User: The target is the regulatory protein RecX from Eubacteriales.

Target sequence: MLITAIEPRRKSLSAVYIDGEFAMKLDTFTLMKEGIKAGVEIDDQQLKDIIDKSDAYRAKEKALYLIGYRDHSKKELSDKIRRTCSKEAAEQAADKMEELGLVNDENYAKRYAAQLLRSKHMAPRGIAYKLREKGIDRDLIDKIIDEMEFDTIGEIKVILEKKYPRYHEDEKINRRAAAYLQRMGYGYGDIKTAMNSNEEYY

Starting nanobody, numbered sequentially: EVQLVESGGGLVQPGGSLRLSCAASGGNLRFSPWGWFRQAPGKEREFVAAIHSALGIRAYADSVKGRFTISADNSKNTAYLQMNSLKPEDTAVYYCAKSDYDSLIDWGQGTLVTVSS

Predicted starting complex, target first:
């Protein structure tokens, strides 16, 4: 088959024309690197190889783009890339970012755990759950949780004051608050203690 | 917006050497592909060389392989094209180009290279 035209498009893609007809868009840098231009003749295996190389390269470019906005876990990065690239390309891109030191699950997990505590006042069990969703290794999760210092009662009180200020005035609100705190990973005993602590002052 | 400034063009005898430079006012050279293109009078712009520092990729047109070397100084946000064993066929305006994942290609103003006796 004959490459008859290559026309630049947005997002660093080029429209590739084969035997006079539009065939597909492929990565512009990959086409240049592989020497693909108008007048080149290729077979089916060469076309498949170029498609695979384009996908692999674009996955890595997307990885660099995403990391430029914020840190990602290796799994989170791979999952986002898989939306537009093959599973294999996404995994290779995430592996490459880890090799380059641009993805570090330990640093990501420490920062994410701190954010979950600061933003949502999440208990250790809830934080561990969220870290597992991000694909963080269990031993690393345990290490991070062990290193964190929690004022469990204090964190519950912050939630009650922010989200459920009427919790001791309305039984439905009280139950809703307790259910929310359990979903955040707090134990029933600590929830009860925090809800009753001001009454014990007097 | 990225601005690209080429320099290092000039007149050289066949077999001579030149080093072209491209400095970027923004972006990050390490994490983006850079390239050199050239356009001879009456011809279409053609690919010469490209580099992606973070991914360890260098690419060259067949016509320049073994003679030209692309490199980058990430601390200066500058790409280089070392051109050795120059031939009259290498006479062209050389353009630096840079692209990002979601961006159009940014072009420099061009620098003229003339290879003549």
């Amino acid at each position: 088959m004959l490459i008859t035209a290559i026309e630049p498009r947005r997002k660093s893609l080029s429209a590739v024309y084969i035997d006079g007809e539009f065939a597909m868009k492929l990565d512009t840098f990959t086409l240049m690197k592989e020497g693909i231009k108008a007048g080149v003749e290729i077979d089916d295996q060469q076309l498949k190889d170029i498609i695979d190389k384009s996908d692999a390269y674009r996955a890595k470019e997307k990885a660099l783009y995403l990391i430029g906005y914020r840190d990602h876990s290796k799994k989170e990065l791979s999952d986002k890339i898989r939306r537009t690239c093959s599973k294999e390309a996404a995994e290779q891109a995430a592996d490459k970012m880890e090799e380059l030191g641009l993805v570090n699950d330990e640093n990501y997990a420490k920062r994410y755990a701190a954010q979950l505590l600061r933003s949502k006042h999440m208990a250790p069990r809830g934080i561990a759950y969220k870290l597992r969703e991000k694909g963080i290794d269990r031993d690393l999760i345990d290490k991070i949780i062990d290193e964190m210092e929690f004022d469990t009662i204090g964190e519950i009180k912050v939630i009650l004051e922010k989200k459920y200020p009427r919790y001791h005035e309305d039984e439905k609100i009280n139950r809703r608050a307790a259910a929310y705190l359990q979903r955040m990973g707090y134990g029933y005993g600590d929830i009860k203690t925090a809800m009753n602590s001001n009454e014990e002052y007097y | 917006e990225v601005q690209l400034v080429e320099s290092g063009g000039g007149l050289v005898q066949p077999g001579g050497s030149l080093r072209l430079s491209c400095a970027a006012s923004g972006g990050n050279l390490r994490f983006s592909p850079w390239g050199w293109f050239r356009q001879a009078p009456g011809k279409e712009r053609e690919f010469v060389a490209a580099i992606h520092s973070a991914l360890g990729i260098r690419a060259y047109a067949d016509s320049v392989k073994g003679r030209f070397t692309i490199s980058a100084d990430n601390s200066k946000n500058t790409a280089y094209l070392q051109m050795n064993s120059l031939k009259p066929e290498d006479t062209a305006v050389y353009y630096c180009a840079k692209s990002d994942y979601d961006s159009l290609i940014d072009w420099g103003q061009g620098t003229l290279v003339t290879v003549s006796s």

All structures and outcomes here are computed predictions, with no assay behind them.

What happens with L55I+D100G?

Reply: Binder Leu55 in CDR2 lies against the target's Tyr57, Lys60, Leu64 and Lys96, while Asp100 in CDR3 makes a backbone hydrogen bond with target Ser12. The mutant ranks worse than the start, which remains the working design. Ile55 keeps only Lys60 and Leu64, and Gly100 just grazes Ser12, although binder Ala54 gains target Leu64. Either loss could be responsible.

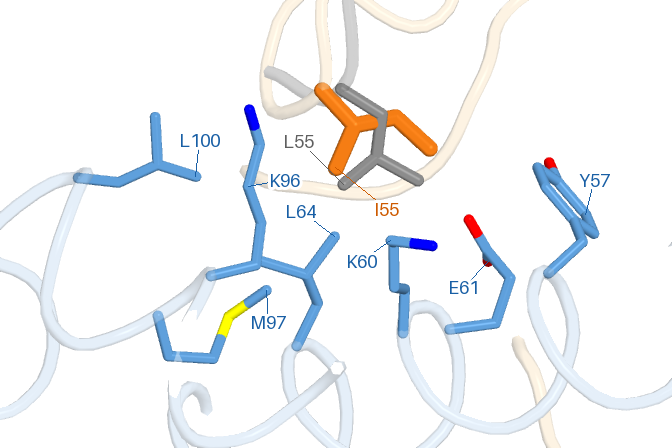
L55I near target Tyr57, Lys60, Leu64 and Lys96, with the old side chain gray, the new one orange and target residues blue. In every panel, a dashed line is a polar contact in that particular model; only those that persist from model to model count as bonds in the text.

User: What about L55V+D102S?

Reply: This replaces the same leucine along with CDR3's Asp102, which touches target Tyr65. The calculation strongly disfavors the pair. No reliable complex emerges, so there are no contacts to inspect. Valine, shorter and branched near the backbone, may not span the surface leucine covers.

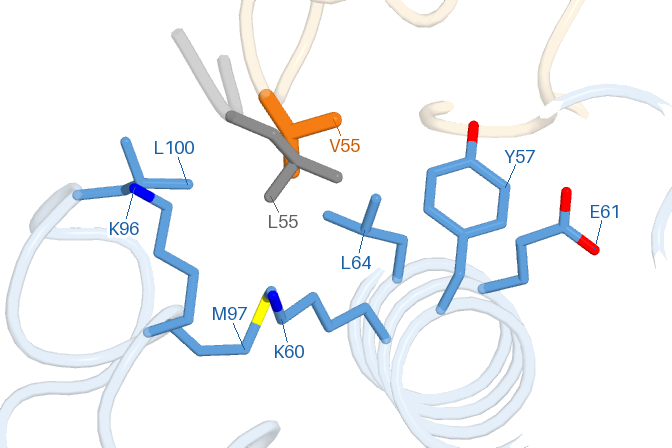
L55V with target Tyr57, Lys60, Leu64 and Lys96.

User: How does P33Y fare?

Reply: Binder Pro33 in CDR1 rests against target Phe29. With tyrosine there, the design is far inferior by the score and has no dependable placement on the target. The large ring probably crowds the space beside Phe29.

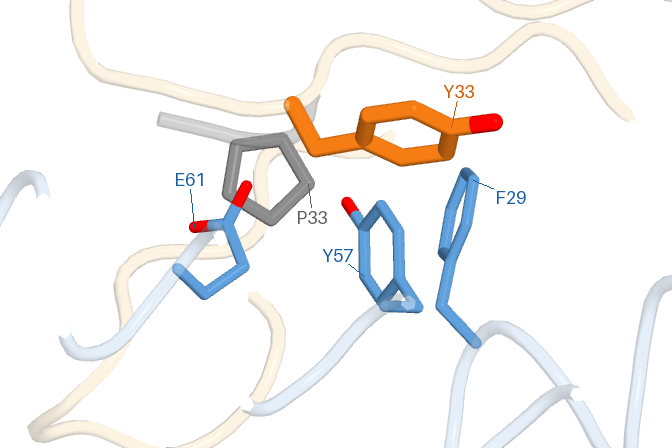
P33Y with target Phe29, Tyr57 and Glu61.

User: And D102S alone?

Reply: Only the aspartate touching target Tyr65 changes. The ranking stays about the same, and the start is retained. Ser102 makes no consistent contact, so that interaction seems dispensable. This points to L55V as the likelier cause of the earlier pair's decline.

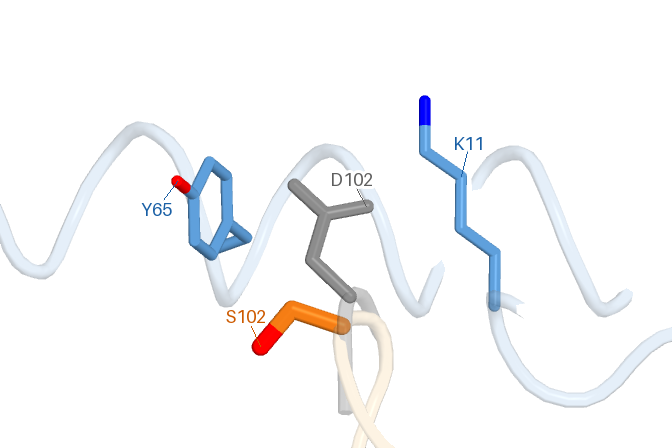
D102S with target Lys11 and Tyr65.

User: What does I57N+Y101F do?

Reply: The binder's Ile57 in CDR2 meets target Phe29, Lys33 and Tyr57, and its Tyr101 in CDR3 lies along target Glu61, Lys62 and Tyr65. This mutant ranks far worse. Its binding geometry is uncertain. Asparagine puts a polar amide beside aromatic rings, and phenylalanine removes a hydroxyl, but their effects cannot be separated here.

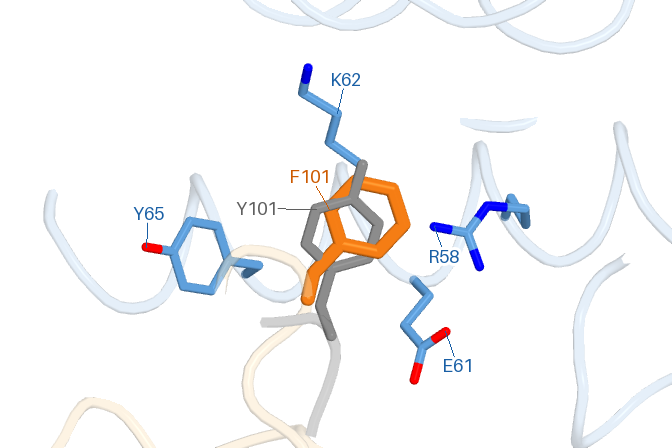
Y101F with target Arg58, Glu61, Lys62 and Tyr65.

User: How about F31A+Y101S?

Reply: Binder Phe31 in CDR1 covers target Leu64 and Leu102, and Tyr101 contacts target Glu61, Lys62 and Tyr65. The result is heavily disfavored by the calculation, which finds no trustworthy arrangement of the two proteins. Removing both rings probably sacrifices too much buried surface.

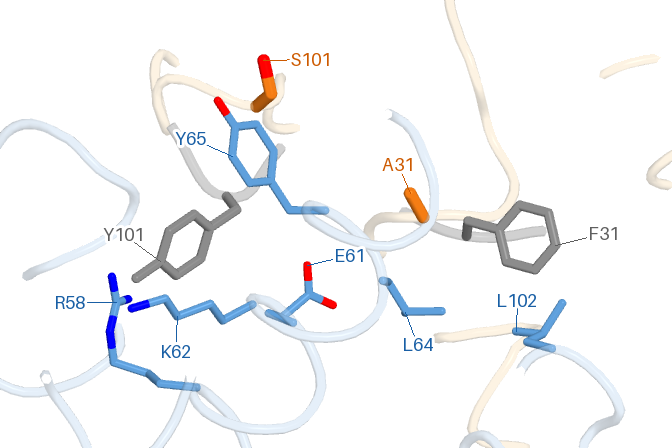
F31A+Y101S laid onto the earlier design's pose, with target Glu61, Lys62, Leu64, Tyr65 and Leu102.

User: What comes of L104D?

Reply: Leu104 in the binder's CDR3 only brushes target Arg10. The replacement is superior by the score and becomes the working design. Asp104 sits against Arg10, forms a salt bridge with it and hydrogen-bonds to the backbone of target Lys11. Binder Asp102 now reaches Lys11, Ser103 makes a backbone-to-backbone hydrogen bond with target Ser12, and Ala54 meets target Leu64, while Asp100 loses its bond to Ser12. A carboxylate complements this positively charged patch and probably helps anchor the loop.

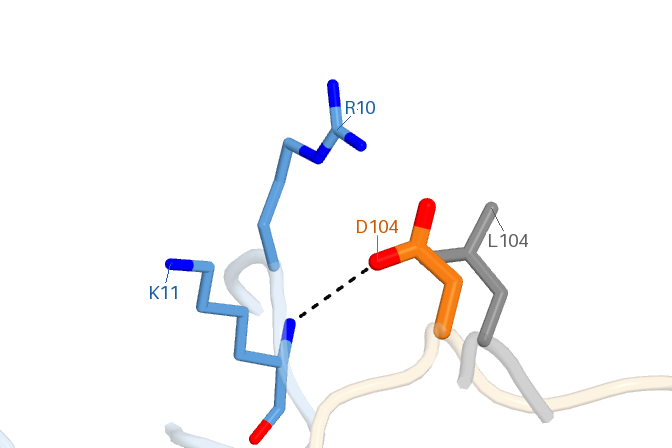
L104D with target Arg10 and Lys11.

User: And I57L+Y101Q?

Reply: In the working design, binder Ile57 touches target Phe29 and Lys33, and Tyr101 still lies along target Glu61, Lys62 and Tyr65. The mutant ranks far worse. Leu57 contacts the target's Phe29 and Tyr57, but Gln101 finds no lasting partner. Binder Asp102 also loses Lys11, and Ser103 its hydrogen bonds to Ser12. The ring at 101 may support the neighboring loop, though this pair does not isolate it.

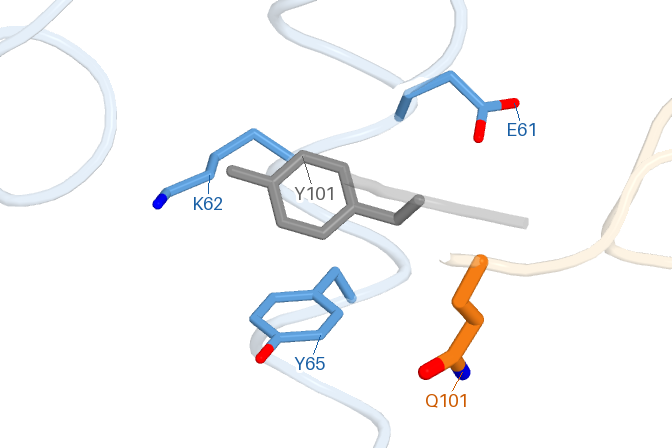
Y101Q with target Glu61, Lys62 and Tyr65.

User: What is the effect of H52K?

Reply: Binder His52 in CDR2 leans on target Tyr57 and hydrogen-bonds to target Glu61. Lysine is far inferior by the score, and the complex can no longer be modelled with confidence. Although its charge might seem to suit glutamate, its long, flexible chain may fit poorly where histidine combines packing with a well-placed hydrogen bond.

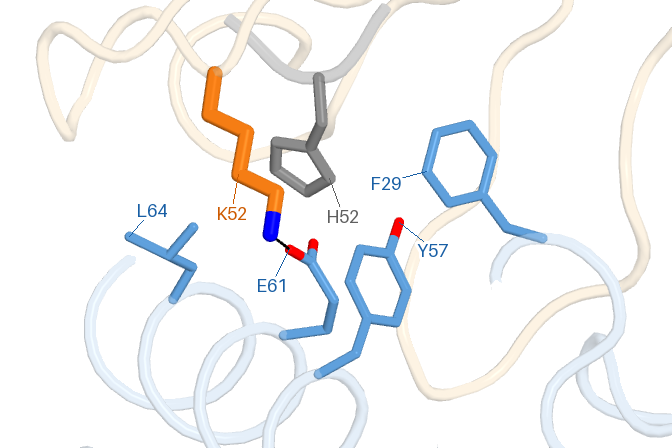
H52K with target Phe29, Tyr57, Glu61 and Leu64.

User: What about A54Q?

Reply: Ala54 in the binder's CDR2 touches target Leu64. The score is essentially unchanged, so alanine stays. Gln54 only skims target Leu64 and Leu100, suggesting that a longer polar side chain is tolerated but offers these leucines little.

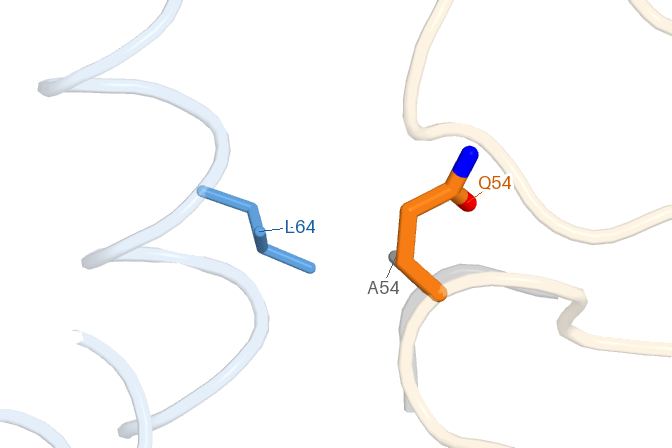
A54Q with target Leu64.

User: How does I57V+I105V turn out?

Reply: Binder Ile57 contacts target Phe29 and Lys33, while Ile105 in CDR3 grazes target Thr28. The calculation disfavors the mutant. Val57 keeps the same partners, but Val105 has no persistent contact. The hydrogen bonds from binder Ser103 to target Ser12 and from Asp104 to the Lys11 backbone disappear. Shortening residue 105 may unsettle CDR3, though a contribution from Val57 cannot be excluded.

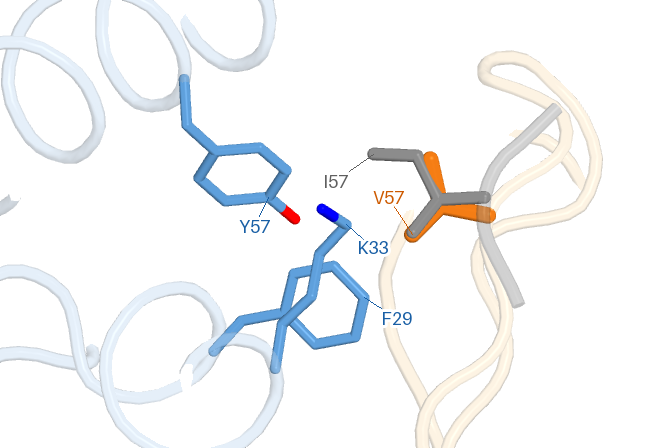
I57V with target Phe29, Lys33 and Tyr57.

User: What happens with P33A+A54V?

Reply: Binder Pro33 sits against target Phe29, and Ala54 against target Leu64. This combination ranks better, and both replacements enter the working design. Ala33 and Val54 keep those same partners, so the contacts do not explain the gain. Valine may cover Leu64 more fully, or alanine may relax CDR1.

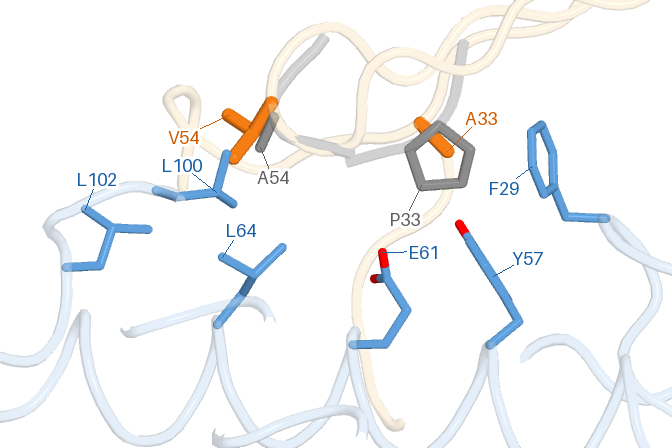
P33A+A54V with target Phe29, Leu64 and nearby residues.

User: And A33F+D100H?

Reply: Binder Ala33 touches target Phe29, and Asp100 lies at the fringe of target Ser12 and Glu61. The pair is inferior by the score. Phe33 still meets Phe29, and His100 just brushes Glu61. However, binder His52 and Ile57 lose the target's Tyr57, and Val54 loses Leu64. A ring at 33 may push CDR2 away, which would fit the tyrosine result, but His100 could contribute.

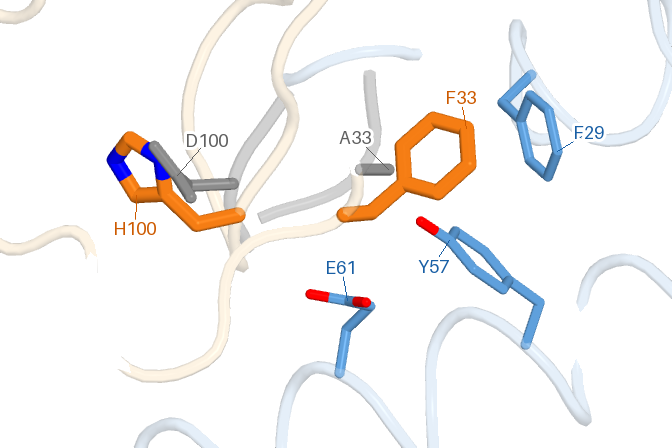
A33F+D100H with target Phe29, Tyr57 and Glu61.

User: What does S32A+I57L give?

Reply: Ser32 in the binder's CDR1 has no regular target partner, and binder Ile57 now rests on target Tyr57. The mutant ranks about level with the working design and is not adopted. Ala32 remains out of contact. Leu57 reaches the target's Phe29 as well as Tyr57, while binder Ala33 loses Phe29, so the changes may offset each other. Leucine appears tolerated, making Y101Q the stronger suspect in I57L+Y101Q.

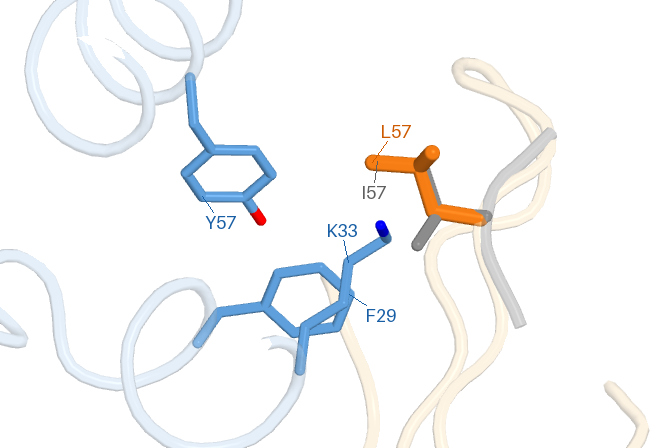
I57L with target Phe29, Lys33 and Tyr57.

User: How about H52Q+I57L?

Reply: Binder His52 and Ile57 both touch target Tyr57, and the histidine hydrogen-bonds to target Glu61. The calculation favors this mutant, which becomes the working design. Gln52 preserves the hydrogen bond, and both new residues contact the target's Phe29 and Tyr57. Binder Ala33 loses Phe29, and Ile105 loses target Thr28. Glutamine's neutral amide may fit beside the rings more comfortably than lysine's charged tip. Since I57L brought no gain with S32A, Gln52 plausibly matters, but it may need Leu57 alongside.

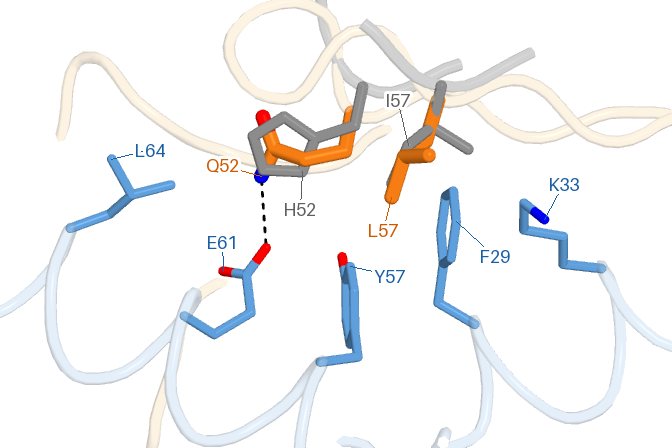
H52Q+I57L with target Phe29, Tyr57 and Glu61.

User: What about A50M+Y101F?

Reply: Ala50 in the binder's CDR2 meets target Phe29, and Tyr101 contacts target Glu61, Lys62 and Tyr65. The calculation has no real preference, so the working design stands. Met50 extends to target Lys33 and Tyr57, and Phe101 adds target Arg58. Binder Phe37 and Ala97 gain Phe29, and Phe47 gains Lys33, but Gln52 loses Phe29 and Tyr57, and Leu55 loses Tyr57. Packing seems redistributed without net benefit. The hydroxyl at 101 looks dispensable here, casting suspicion on asparagine in I57N+Y101F.

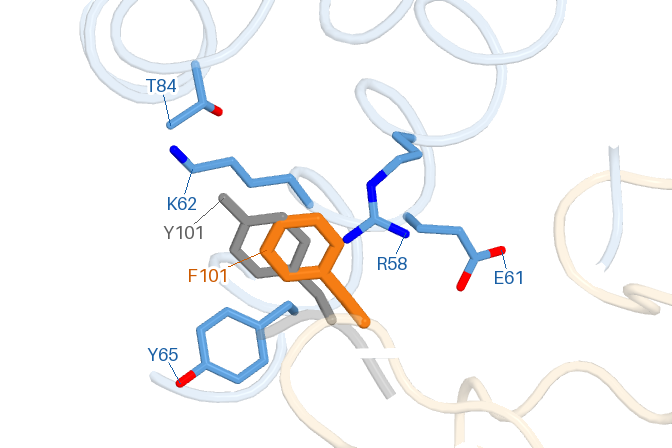
Y101F with target Arg58, Glu61, Lys62 and Tyr65.

User: And N28D+L55G?

Reply: Binder Asn28 in CDR1 makes no sustained contact, whereas Leu55 covers target Tyr57, Lys60 and Leu64. The mutant ranks far worse, with no credible docking arrangement. Glycine removes that hydrophobic side chain and may loosen the loop. This fits the other declines involving Leu55, although each included a second replacement.

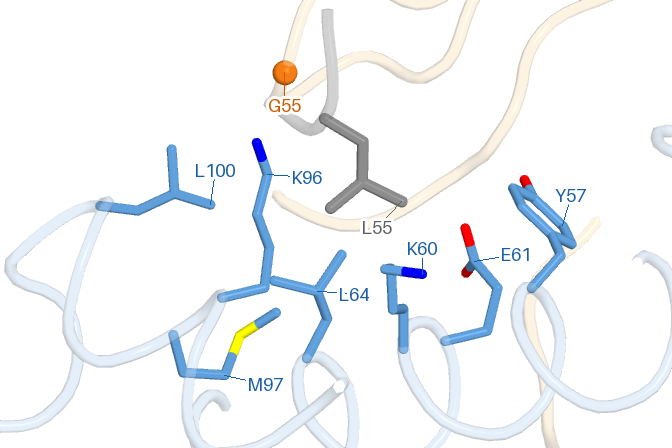
L55G laid onto the earlier design's pose, with target Tyr57, Lys60 and Leu64.

User: What does I51N+S103K do?

Reply: Binder Ile51 in CDR2 has only a glancing contact with target Phe29, and Ser103 hydrogen-bonds through its backbone to target Ser12. By the score, the mutant is inferior. Lys103 keeps those bonds, Asn51 still grazes Phe29, and binder Ile105 regains target Thr28, but Gln52 loses the target's Phe29 and Tyr57. Asparagine may disturb the support for CDR2, or lysine may be unwelcome near the positive charge of target Lys11.

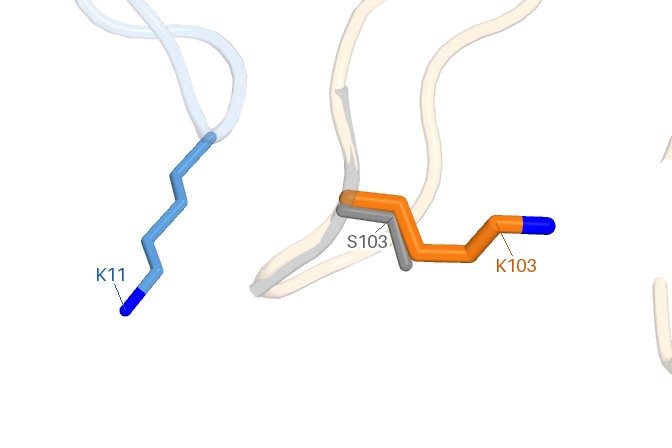
S103K with target Lys11.

User: Which design is best overall, and what does this target want?

Reply: The best carries P33A+H52Q+A54V+I57L+L104D. It ranks far better than the start, and its interface is predicted with confidence.

Final sequence: EVQLVESGGGLVQPGGSLRLSCAASGGNLRFSAWGWFRQAPGKEREFVAAIQSVLGLRAYADSVKGRFTISADNSKNTAYLQMNSLKPEDTAVYYCAKSDYDSDIDWGQGTLVTVSS

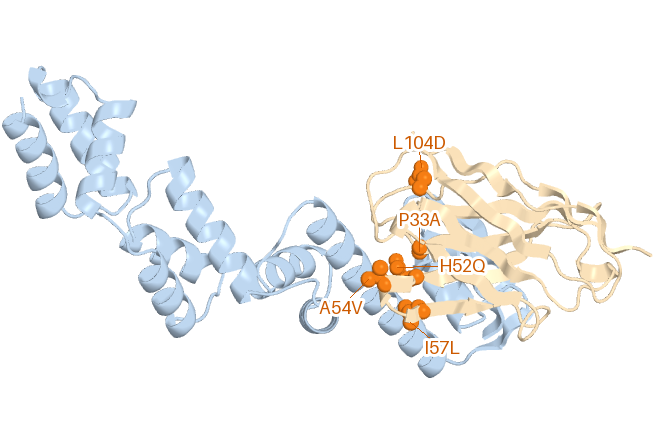
The final complex, with the target pale blue, the binder pale orange and the side chains that differ from the start as orange spheres.

The predictions favor hydrophobic coverage of the target's helices. Binder Phe31 covers target Leu64 and Leu102, Leu55 spans target Tyr57, Lys60 and Leu64, and Ala50 and Leu57 meet target Phe29. Framework residues Phe37 and Phe47 contact target Met32, and Ala59 meets target Lys33. Within this surface, the preferred binder has a small residue at 33, valine at 54 and glutamine at 52, which hydrogen-bonds to target Glu61. Position 101 appears to need an aromatic ring along target Glu61, Lys62 and Tyr65.

At the target's basic patch, the predictions favor acidic side chains and hydrogen bonds. Asp104, the only improvement isolated by a single replacement, pairs with target Arg10. Binder Asp102 forms a salt bridge with target Lys11, Ser99 and Ser103 hydrogen-bond to target Ser12, and Ile105 rests against that serine.

The clearest things to avoid in the binder are tyrosine at 33 and lysine at 52. Evidence from paired replacements also argues against phenylalanine at 33, replacing Leu55, asparagine at 57, shortening Ile105 and removing the rings at 31 or 101.